# Reading the interface between a minibinder and cytochrome c

The surface that this binder covers on cytochrome c from Pseudomonadota is part helix and part loop. It mixes aromatic and aliphatic side chains with polar groups and exposed backbone. The binder, 89 residues long, meets it mainly with its third and fourth helices.

Target sequence: MTIRFRLNTISTLVCLLSVSLWAQASPGDIAKQGLGDDVAPCSSCHGAHGQGNKAAGFPRLAGLGAPYLEAQLNDFASGARENAVMKPIANALSADQRRAMARYYSQLRSEPSQASTGQSENPPETGARLAEHGRWADDIPACVQCHGPAGVGVGEHFPALAGQPAAYLEGQLRAWRNGKRPGGPMGLMASIAAKLDESDIKPVAQYFAAQSPTSAKGGGS

Starting binder sequence: MSKKEKFKKLAKELFKKYLLEEYGVDADEIPDEEFEKLMSNDGFKKMLDFLYNIHKDKDEKKEKRRKEFLNEIVKVNSKRMYELIKKEL

Here is the predicted structure of the unmutated complex.
């Protein structure tokens, strides 16, 4: 009778499906423990809560928009955004894992990273002036006209700058100027970075690094 | 009407929208001359010119993306406009 073959077929299928499910790592496990030998724990650089590390220059991921974070991971994996550390990490994640990690970090609260030695300096007035008023003689808009008050971020296209490490912000402005990072939607940040003087970069980065992110998700992304 | 004029008209409509929705300011109660002074403020005028010029490739798909950007940017800048209104009115 054919019933015994049908029961054996069903049992084999259930076993195969069970084995498949054991291979799935959660986004929280990837963040805390990494993924195999190829993906280091995200928290080892970005902090246990995604708060970043100001002293080491590792950016905060917590509370940034999921579409922004996913786009950055995709750009790292493809090499469109050049970074020797993040490229192999992002490339070892599947496209679905990059999307899941982006959602995971976007749902974390925006918190300041732990204070490092030498914090609480007054930001340079030249950086504050550029951030709040721009330099219209050079066709440079105020950074906060797009990135929001104190750089807390606006919508899906203008990520938060508040509380990001100064070295990270400097590096991104230079990466856009040197063609090592895609210019963002429609080339906005590449155009702005190209108009900045070298002497603008550190003061404006220090200004935003000194701003406090909100305790809630910062203005979206 | 030129594409630049349509872009600036959309920005004006969005400023009026966000002034009402976010700050309870009915821009139709502001005299037209005074509202045009607000729109002609260098910070707003030059920002809109910058956004328009950075999107010089004017195909239909890019026009939709420009409107999405403009919406987000005007929402942010409506706070600055509200602060100017409170100082002067």
């Amino acid at each position: 009778m054919t019933i015994r073959f049908r029961l054996n077929t069903i049992s084999t299928l259930v076993c195969l499906l069970s084995v498949s499910l054991w291979a799935q790592a959660s986004p929280g496990d990837i963040a805390k423990q990494g993924l195999g030998d190829d993906v280091a724990p995200c928290s080892s650089c970005h902090g246990a809560h995604g708060q970043g590390n100001k002293a080491a220059g590792f950016p905060r991921l917590a509370g940034l928009g999921a579409p922004y974070l996913e786009a950055q991971l995709n750009d790292f994996a493809s090499g469109a955004r050049e970074n020797a550390v993040m490229k192999p990490i992002a490339n070892a994640l599947s496209a679905d894992q990059r999307r899941a990690m982006a959602r995971y970090y976007s749902q974390l609260r925006s918190e300041p990273s732990q204070a490092s030695t030498g914090q609480s300096e007054n930001p340079p007035e030249t950086g504050a002036r550029l951030a709040e008023h721009g330099r219209w003689a050079d066709d440079i808009p105020a950074c906060v006209q797009c990135h929001g008050p104190a750089g807390v971020g606006v919508g899906e296209h203008f990520p938060a700058l508040a509380g990001q490490p100064a070295a990270y912000l400097e590096g991104q402005l230079r990466a856009w100027r040197n063609g090592k990072r895609p210019g963002g939607p429609m080339g906005l940040m590449a155009s702005i970075a190209a108009k900045l003087d070298e002497s603008d970069i550190k003061p404006v980065a220090q200004y935003f690094a000194a701003q406090s992110p909100t305790s809630a998700k910062g203005g979206g992304s | 009407m030129s594409k630049k004029e349509k872009f600036k008209k959309l920005a004006k409509e969005l400023f009026k929208k966000y002034l009402l929705e976010e700050y309870g300011v009915d821009a139709d109660e502001i005299p037209d001359e005074e509202f045009e002074k607000l729109m002609s403020n260098d910070g707003f005028k030059k920002m809109l010119d910058f956004l328009y010029n950075i999107h010089k490739d004017k195909d239909e798909k890019k026009e939709k993306r420009r409107k999405e950007f403009l919406n987000e940017i005007v929402k942010v800048n409506s706070k600055r406009m509200y602060e100017l209104i409170k100082k002067e009115l």

Every structure and outcome here is a computed prediction, untested by experiment. Each design makes one edit to the running best, initially the starting binder, and the edit is carried forward only if the design comes out ahead. Residues numbered below 90 in this discussion are the binder's, and those above 130 are the target's.

## 1. Ile54 to Tyr

Changing Ile54 to Tyr, in helix 3, leaves the design about level with the start in the prediction. Isoleucine rests against the target's Leu188. Tyrosine keeps that contact, reaches Met186 and Gly187, and hydrogen-bonds to their backbone. The added contacts bring no clear advantage, so Ile54 stays.

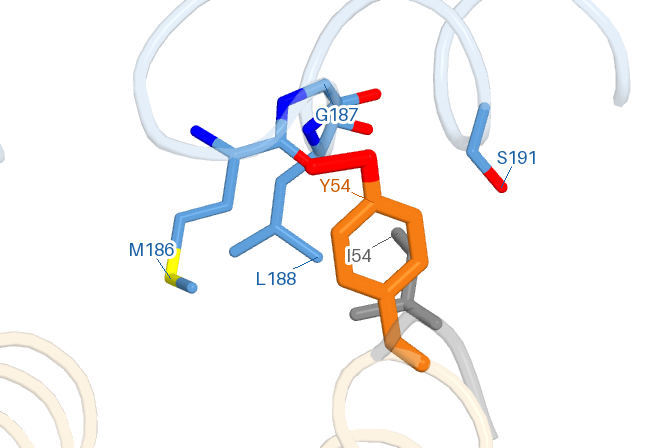
Ile54 to Tyr, with the old side chain gray, the new one orange, and target residues including Met186, Gly187 and Leu188 blue. In every panel, a dashed line is a polar contact in that particular model; the description keeps to bonds found in a majority of the models.

## 2. Ile73 to Glu

With Ile73 to Glu, in helix 4, the design comes out behind. Isoleucine sits against the target's Cys146 and Phe158, whereas the glutamate variant cannot be placed reliably on the target. A likely reason is the cost of taking a carboxylate out of water and setting it among nonpolar neighbours. Ile73 is kept.

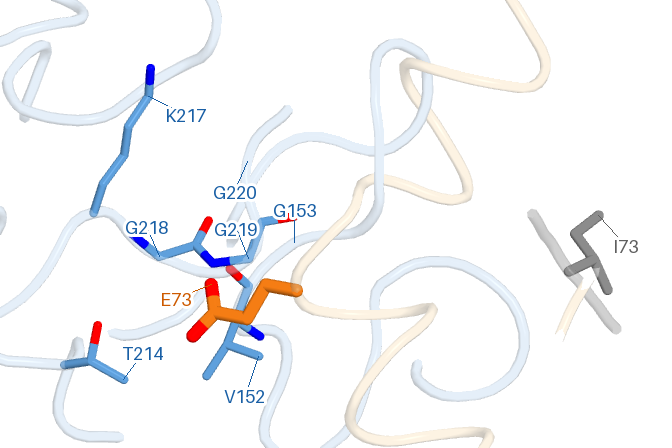
Ile73 to Glu, with the variant laid onto the earlier design's pose and target residues including Val152, Gly153 and Lys217 drawn.

## 3. Phe69 to Asp

Phe69 to Asp, also in helix 4, falls behind in the prediction. The ring lies against the target's His157, Pro185 and Leu188, and with aspartate the binder's placement becomes uncertain. A short, charged side chain probably makes a poor cover for this largely nonpolar patch. The edit is dropped.

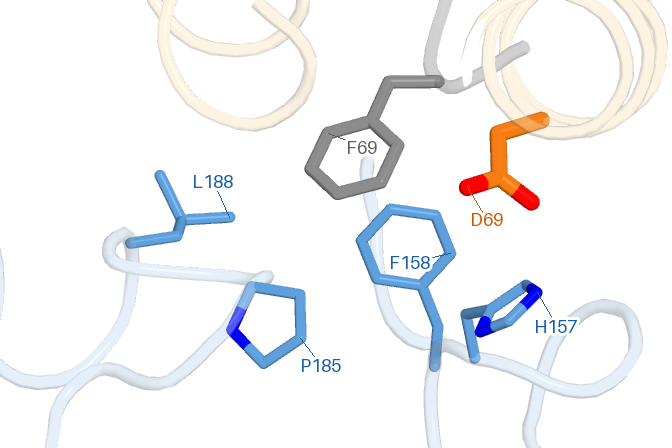
Phe69 to Asp beside the target's His157, Phe158, Pro185 and Leu188.

## 4. Phe50 to Leu

Editing Phe50 to Leu in helix 3 makes little difference to the prediction. Both side chains touch the target's Pro141, but leucine trades Ile192 for Leu188. Elsewhere, binder Phe69 gains contact with Phe158, and Glu72 loses its hydrogen bond to His157. A smaller hydrophobic residue seems adequate here, and the start remains the running best.

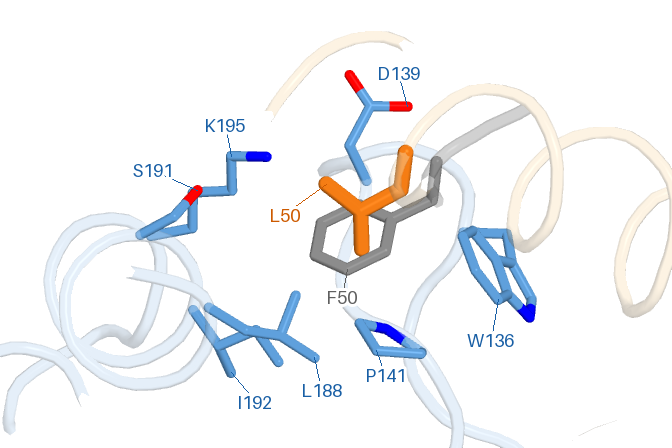
Phe50 to Leu among target residues including Pro141, Leu188 and Ile192.

## 5. Phe69 to Val

Phe69 to Val comes out ahead and becomes the running best. Valine retains the target's His157 and exchanges Pro185 and Leu188 for Phe158 and Met186. Binder Glu72 gains a hydrogen bond to the His157 backbone, while Arg80 loses its bond to the Glu132 backbone. A backbone hydrogen bond to the target's Gln145 moves from Gly43 to Asp42.

Aspartate is also small, so size alone is an unlikely explanation. A side chain that is both compact and nonpolar may let helix 4 settle better against these loops.

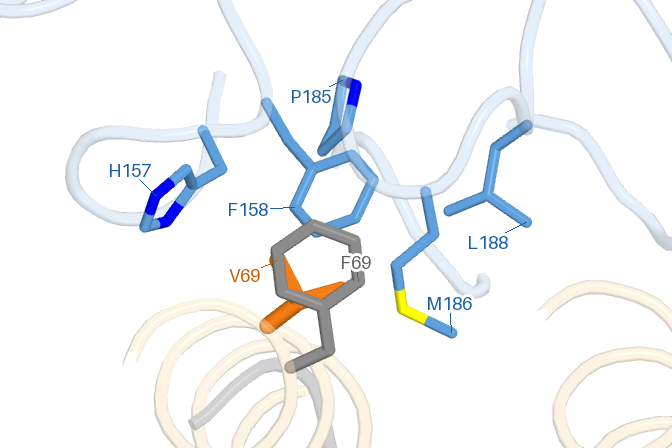
Phe69 to Val with the target's His157, Phe158, Pro185, Met186 and Leu188.

## 6. Met47 to Leu

The prediction puts Met47 to Leu, in helix 3, ahead, and the edit is carried forward. Both residues lie against the target's Trp136 and Gln145. The backbone bond to Gln145 returns from Asp42 to Gly43, while binder His55 draws away from Met186 and Arg80 from Gln145. These contacts do not explain the gain, though the less flexible leucine may cost less to hold in place.

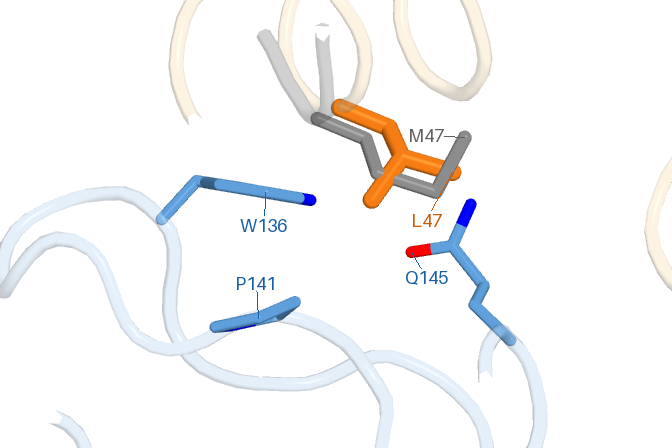
Met47 to Leu near the target's Trp136, Pro141 and Gln145.

## 7. Val76 to Gly

Val76 to Gly, in helix 4, lands far behind the running best. Valine contacts the target's Gln145 and Val154, and the glycine variant has no dependable modelled position. Glycine removes the side chain and also tends to destabilize helices, so both packing and helix shape may suffer. Val76 stays.

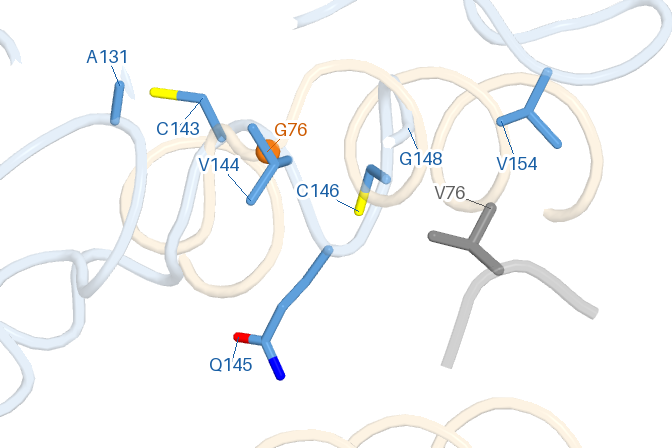
Val76 to Gly, with the variant laid onto the earlier design's pose near target residues including Gln145, Cys146 and Val154.

## 8. Val69 to Gln

Changing Val69 to Gln puts the design behind in the prediction. In the running best, valine touches the target's His157, Phe158, Pro185 and Met186. Glutamine keeps all but Pro185, and binder Val76 loses contact with Gln145. Together with the aspartate result, this suggests that the patch disfavors polar groups even when they fit. Valine is retained.

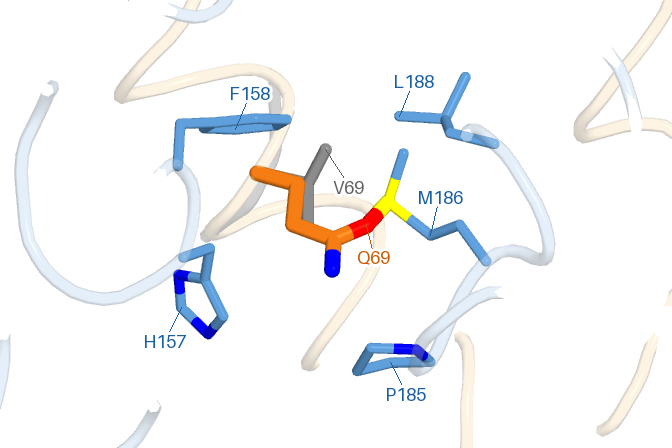
Val69 to Gln beside target residues including His157, Phe158, Pro185 and Met186.

## 9. Glu68 to Arg

Glu68 to Arg, in helix 4, finishes about even with the running best. Glutamate leans on the target's His157 and lies near Glu156, another negative charge. Arginine removes that pairing but only grazes His157. The repulsion may be weak, or its relief may be offset by lost packing. Glu68 remains.

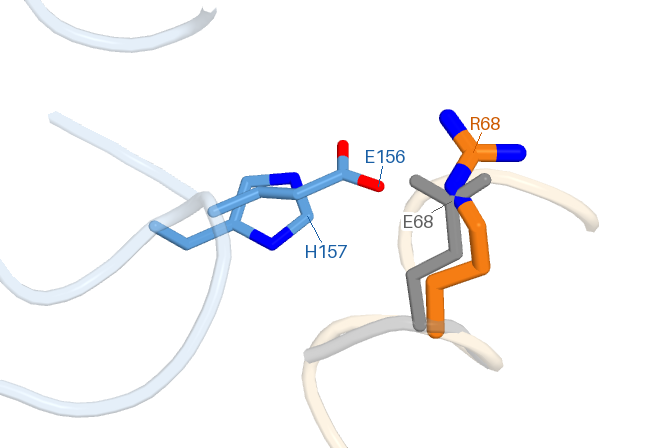
Glu68 to Arg with the target's Glu156 and His157.

## 10. Phe50 to Ile

The design with Phe50 to Ile comes out neither ahead nor behind. Phenylalanine now spans the target's Trp136, Pro141, Leu188 and Ile192, of which isoleucine keeps Trp136 and Pro141. Binder Leu47 picks up Pro141, His55 regains Met186, and the backbone bond to Gln145 shifts to Asp42. As with leucine, the ring appears replaceable, perhaps because neighbours compensate. Phe50 is kept.

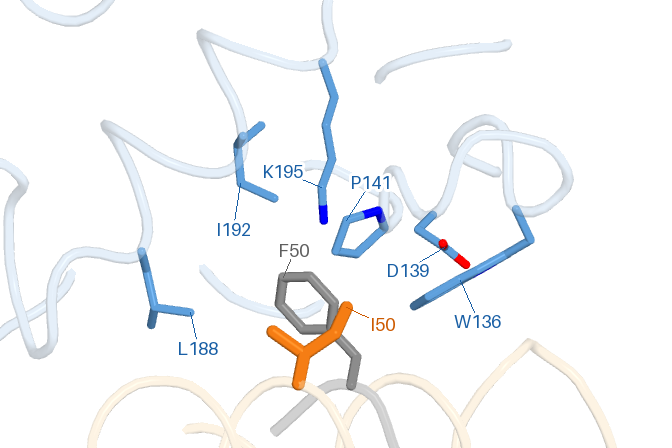
Phe50 to Ile among target residues including Trp136, Pro141, Leu188 and Ile192.

## 11. His55 to Phe

His55 to Phe, in helix 3, moves ahead in the prediction and gives a new running best. Histidine only brushes the target's Met186, whereas phenylalanine packs against it. Binder Lys62 and Arg65 also gain contact with Met186 as Ile54 loses it, and the backbone bond to Gln145 passes from Gly43 to Asp42. Methionine pairs well with nonpolar aromatic rings, which plausibly accounts for the gain.

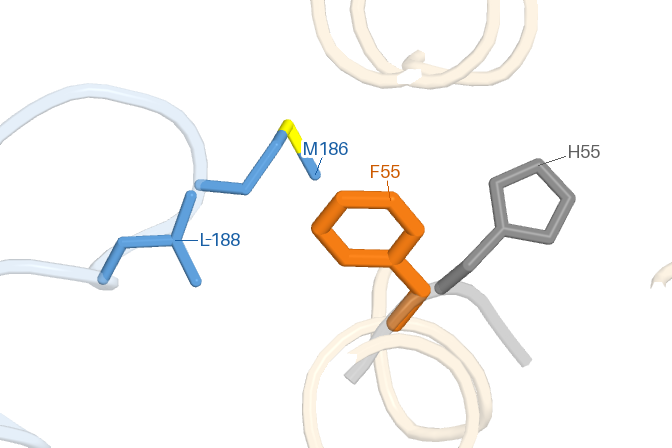
His55 to Phe beside the target's Met186 and Leu188.

## 12. Ile54 to Met

Editing Ile54 to Met leaves the prediction essentially unchanged. The longer side chain keeps the target's Leu188 and extends to Gly187 and Ser191. As with tyrosine, a wider reach brings no clear benefit, suggesting that isoleucine already supplies what matters here. The edit is not carried forward.

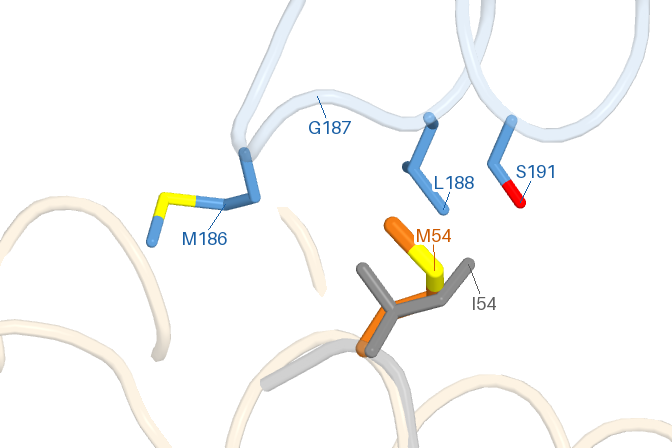
Ile54 to Met with the target's Met186, Gly187, Leu188 and Ser191.

## 13. Phe44 to Asp

Phe44 to Asp, in helix 3, roughly ties with the running best. Phenylalanine hardly reaches the target's Gln145. Aspartate hydrogen-bonds to it, but the backbone bond from binder Asp42 disappears, so the changes may cancel. Charge is probably tolerated because this position has little packing against the target to lose. Phe44 stays.

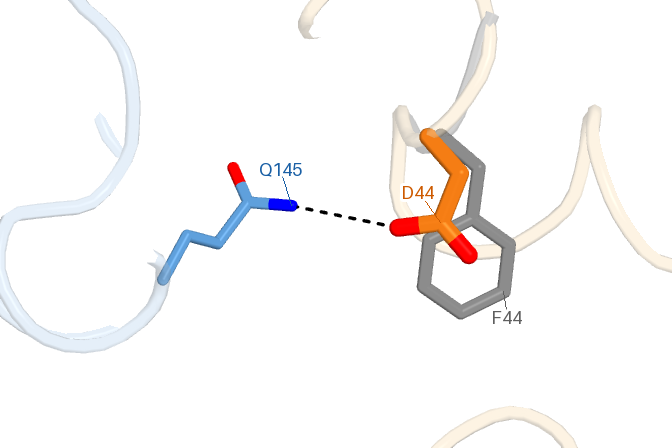
Phe44 to Asp near the target's Gln145.

## 14. Asn77 to Asp

With Asn77 to Asp, in helix 4, the design drops behind. Asparagine rests on the target's Gln145 and hydrogen-bonds to both its backbone and its side chain. Aspartate makes only glancing contact, and binder Asp42 and Arg80 also lose their hold on Gln145. Although similar in shape, the aspartate side chain cannot donate a hydrogen bond, which probably undoes the pairing. Asn77 is retained.

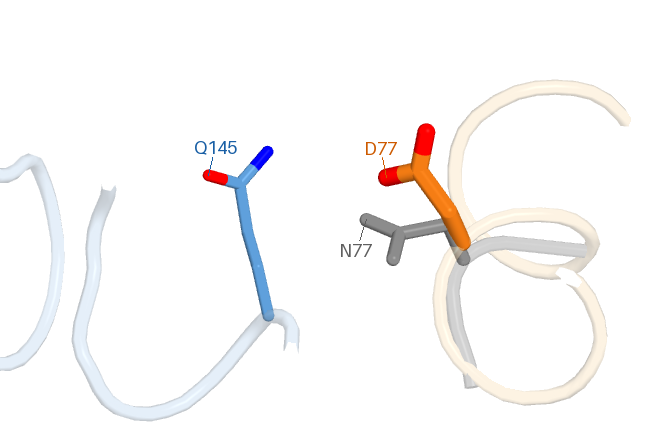
Asn77 to Asp beside the target's Gln145.

## 15. Gly43 to Tyr

Gly43 to Tyr, in helix 3, comes out ahead in the prediction and is kept. Glycine only skims the target's Trp136 and Gln145. Tyrosine lies against Gln145 and takes over the backbone hydrogen bond from binder Asp42, while Arg80 loses its Gln145 contact. Glycine makes that same bond in earlier designs, so the gain more likely reflects added packing or a steadier helix.

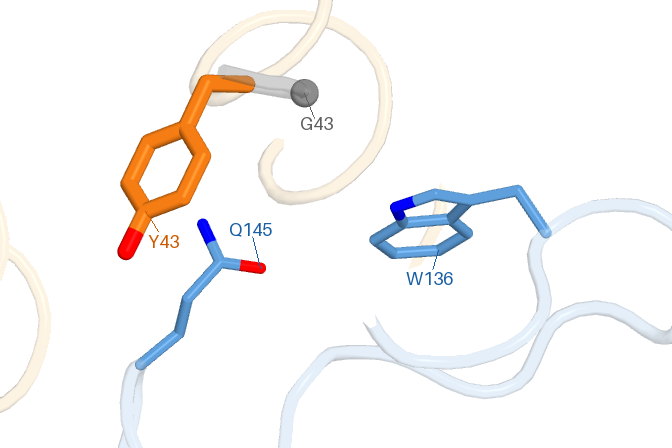
Gly43 to Tyr with the target's Trp136 and Gln145.

## The best design and what the target favors

The best design overall combines Gly43 to Tyr, Met47 to Leu, His55 to Phe and Phe69 to Val. It comes out far ahead of the start, and its interface is predicted with confidence.

Final binder sequence: MSKKEKFKKLAKELFKKYLLEEYGVDADEIPDEEFEKLMSNDYFKKLLDFLYNIFKDKDEKKEKRRKEVLNEIVKVNSKRMYELIKKEL

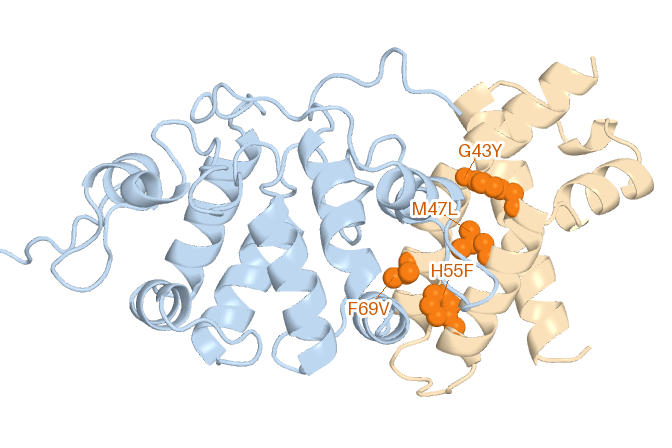
The whole final complex, with the target pale blue, the binder pale orange and the side chains that differ from the start as orange spheres.

The predictions favor a mostly nonpolar binder face with well-placed hydrogen bonds. On helix 4, they prefer compact Val69 against the target's His157, Phe158, Pro185 and Met186, Ile73 against Cys146 and Phe158, and Val76 against Gln145 and Val154. Binder Asn77 supplies a neutral amide for Gln145. Binder Glu72 hydrogen-bonds to the loop at Glu156 and His157, although no edit tests its importance.

On helix 3, the predictions favor Tyr43 on the target's Gln145, Leu47 on Trp136 and Gln145, and Phe55 on Met186. Binder positions 50 and 54 accept each hydrophobic replacement tried, while 44 and 68 tolerate a change of charge.

The edits to avoid, by these predictions, are charged or polar side chains at 69, an acid at 73 or 77, and glycine at 76. Extra contacts alone do not ensure a gain, and matching each side chain to the chemistry of its patch appears to count for more.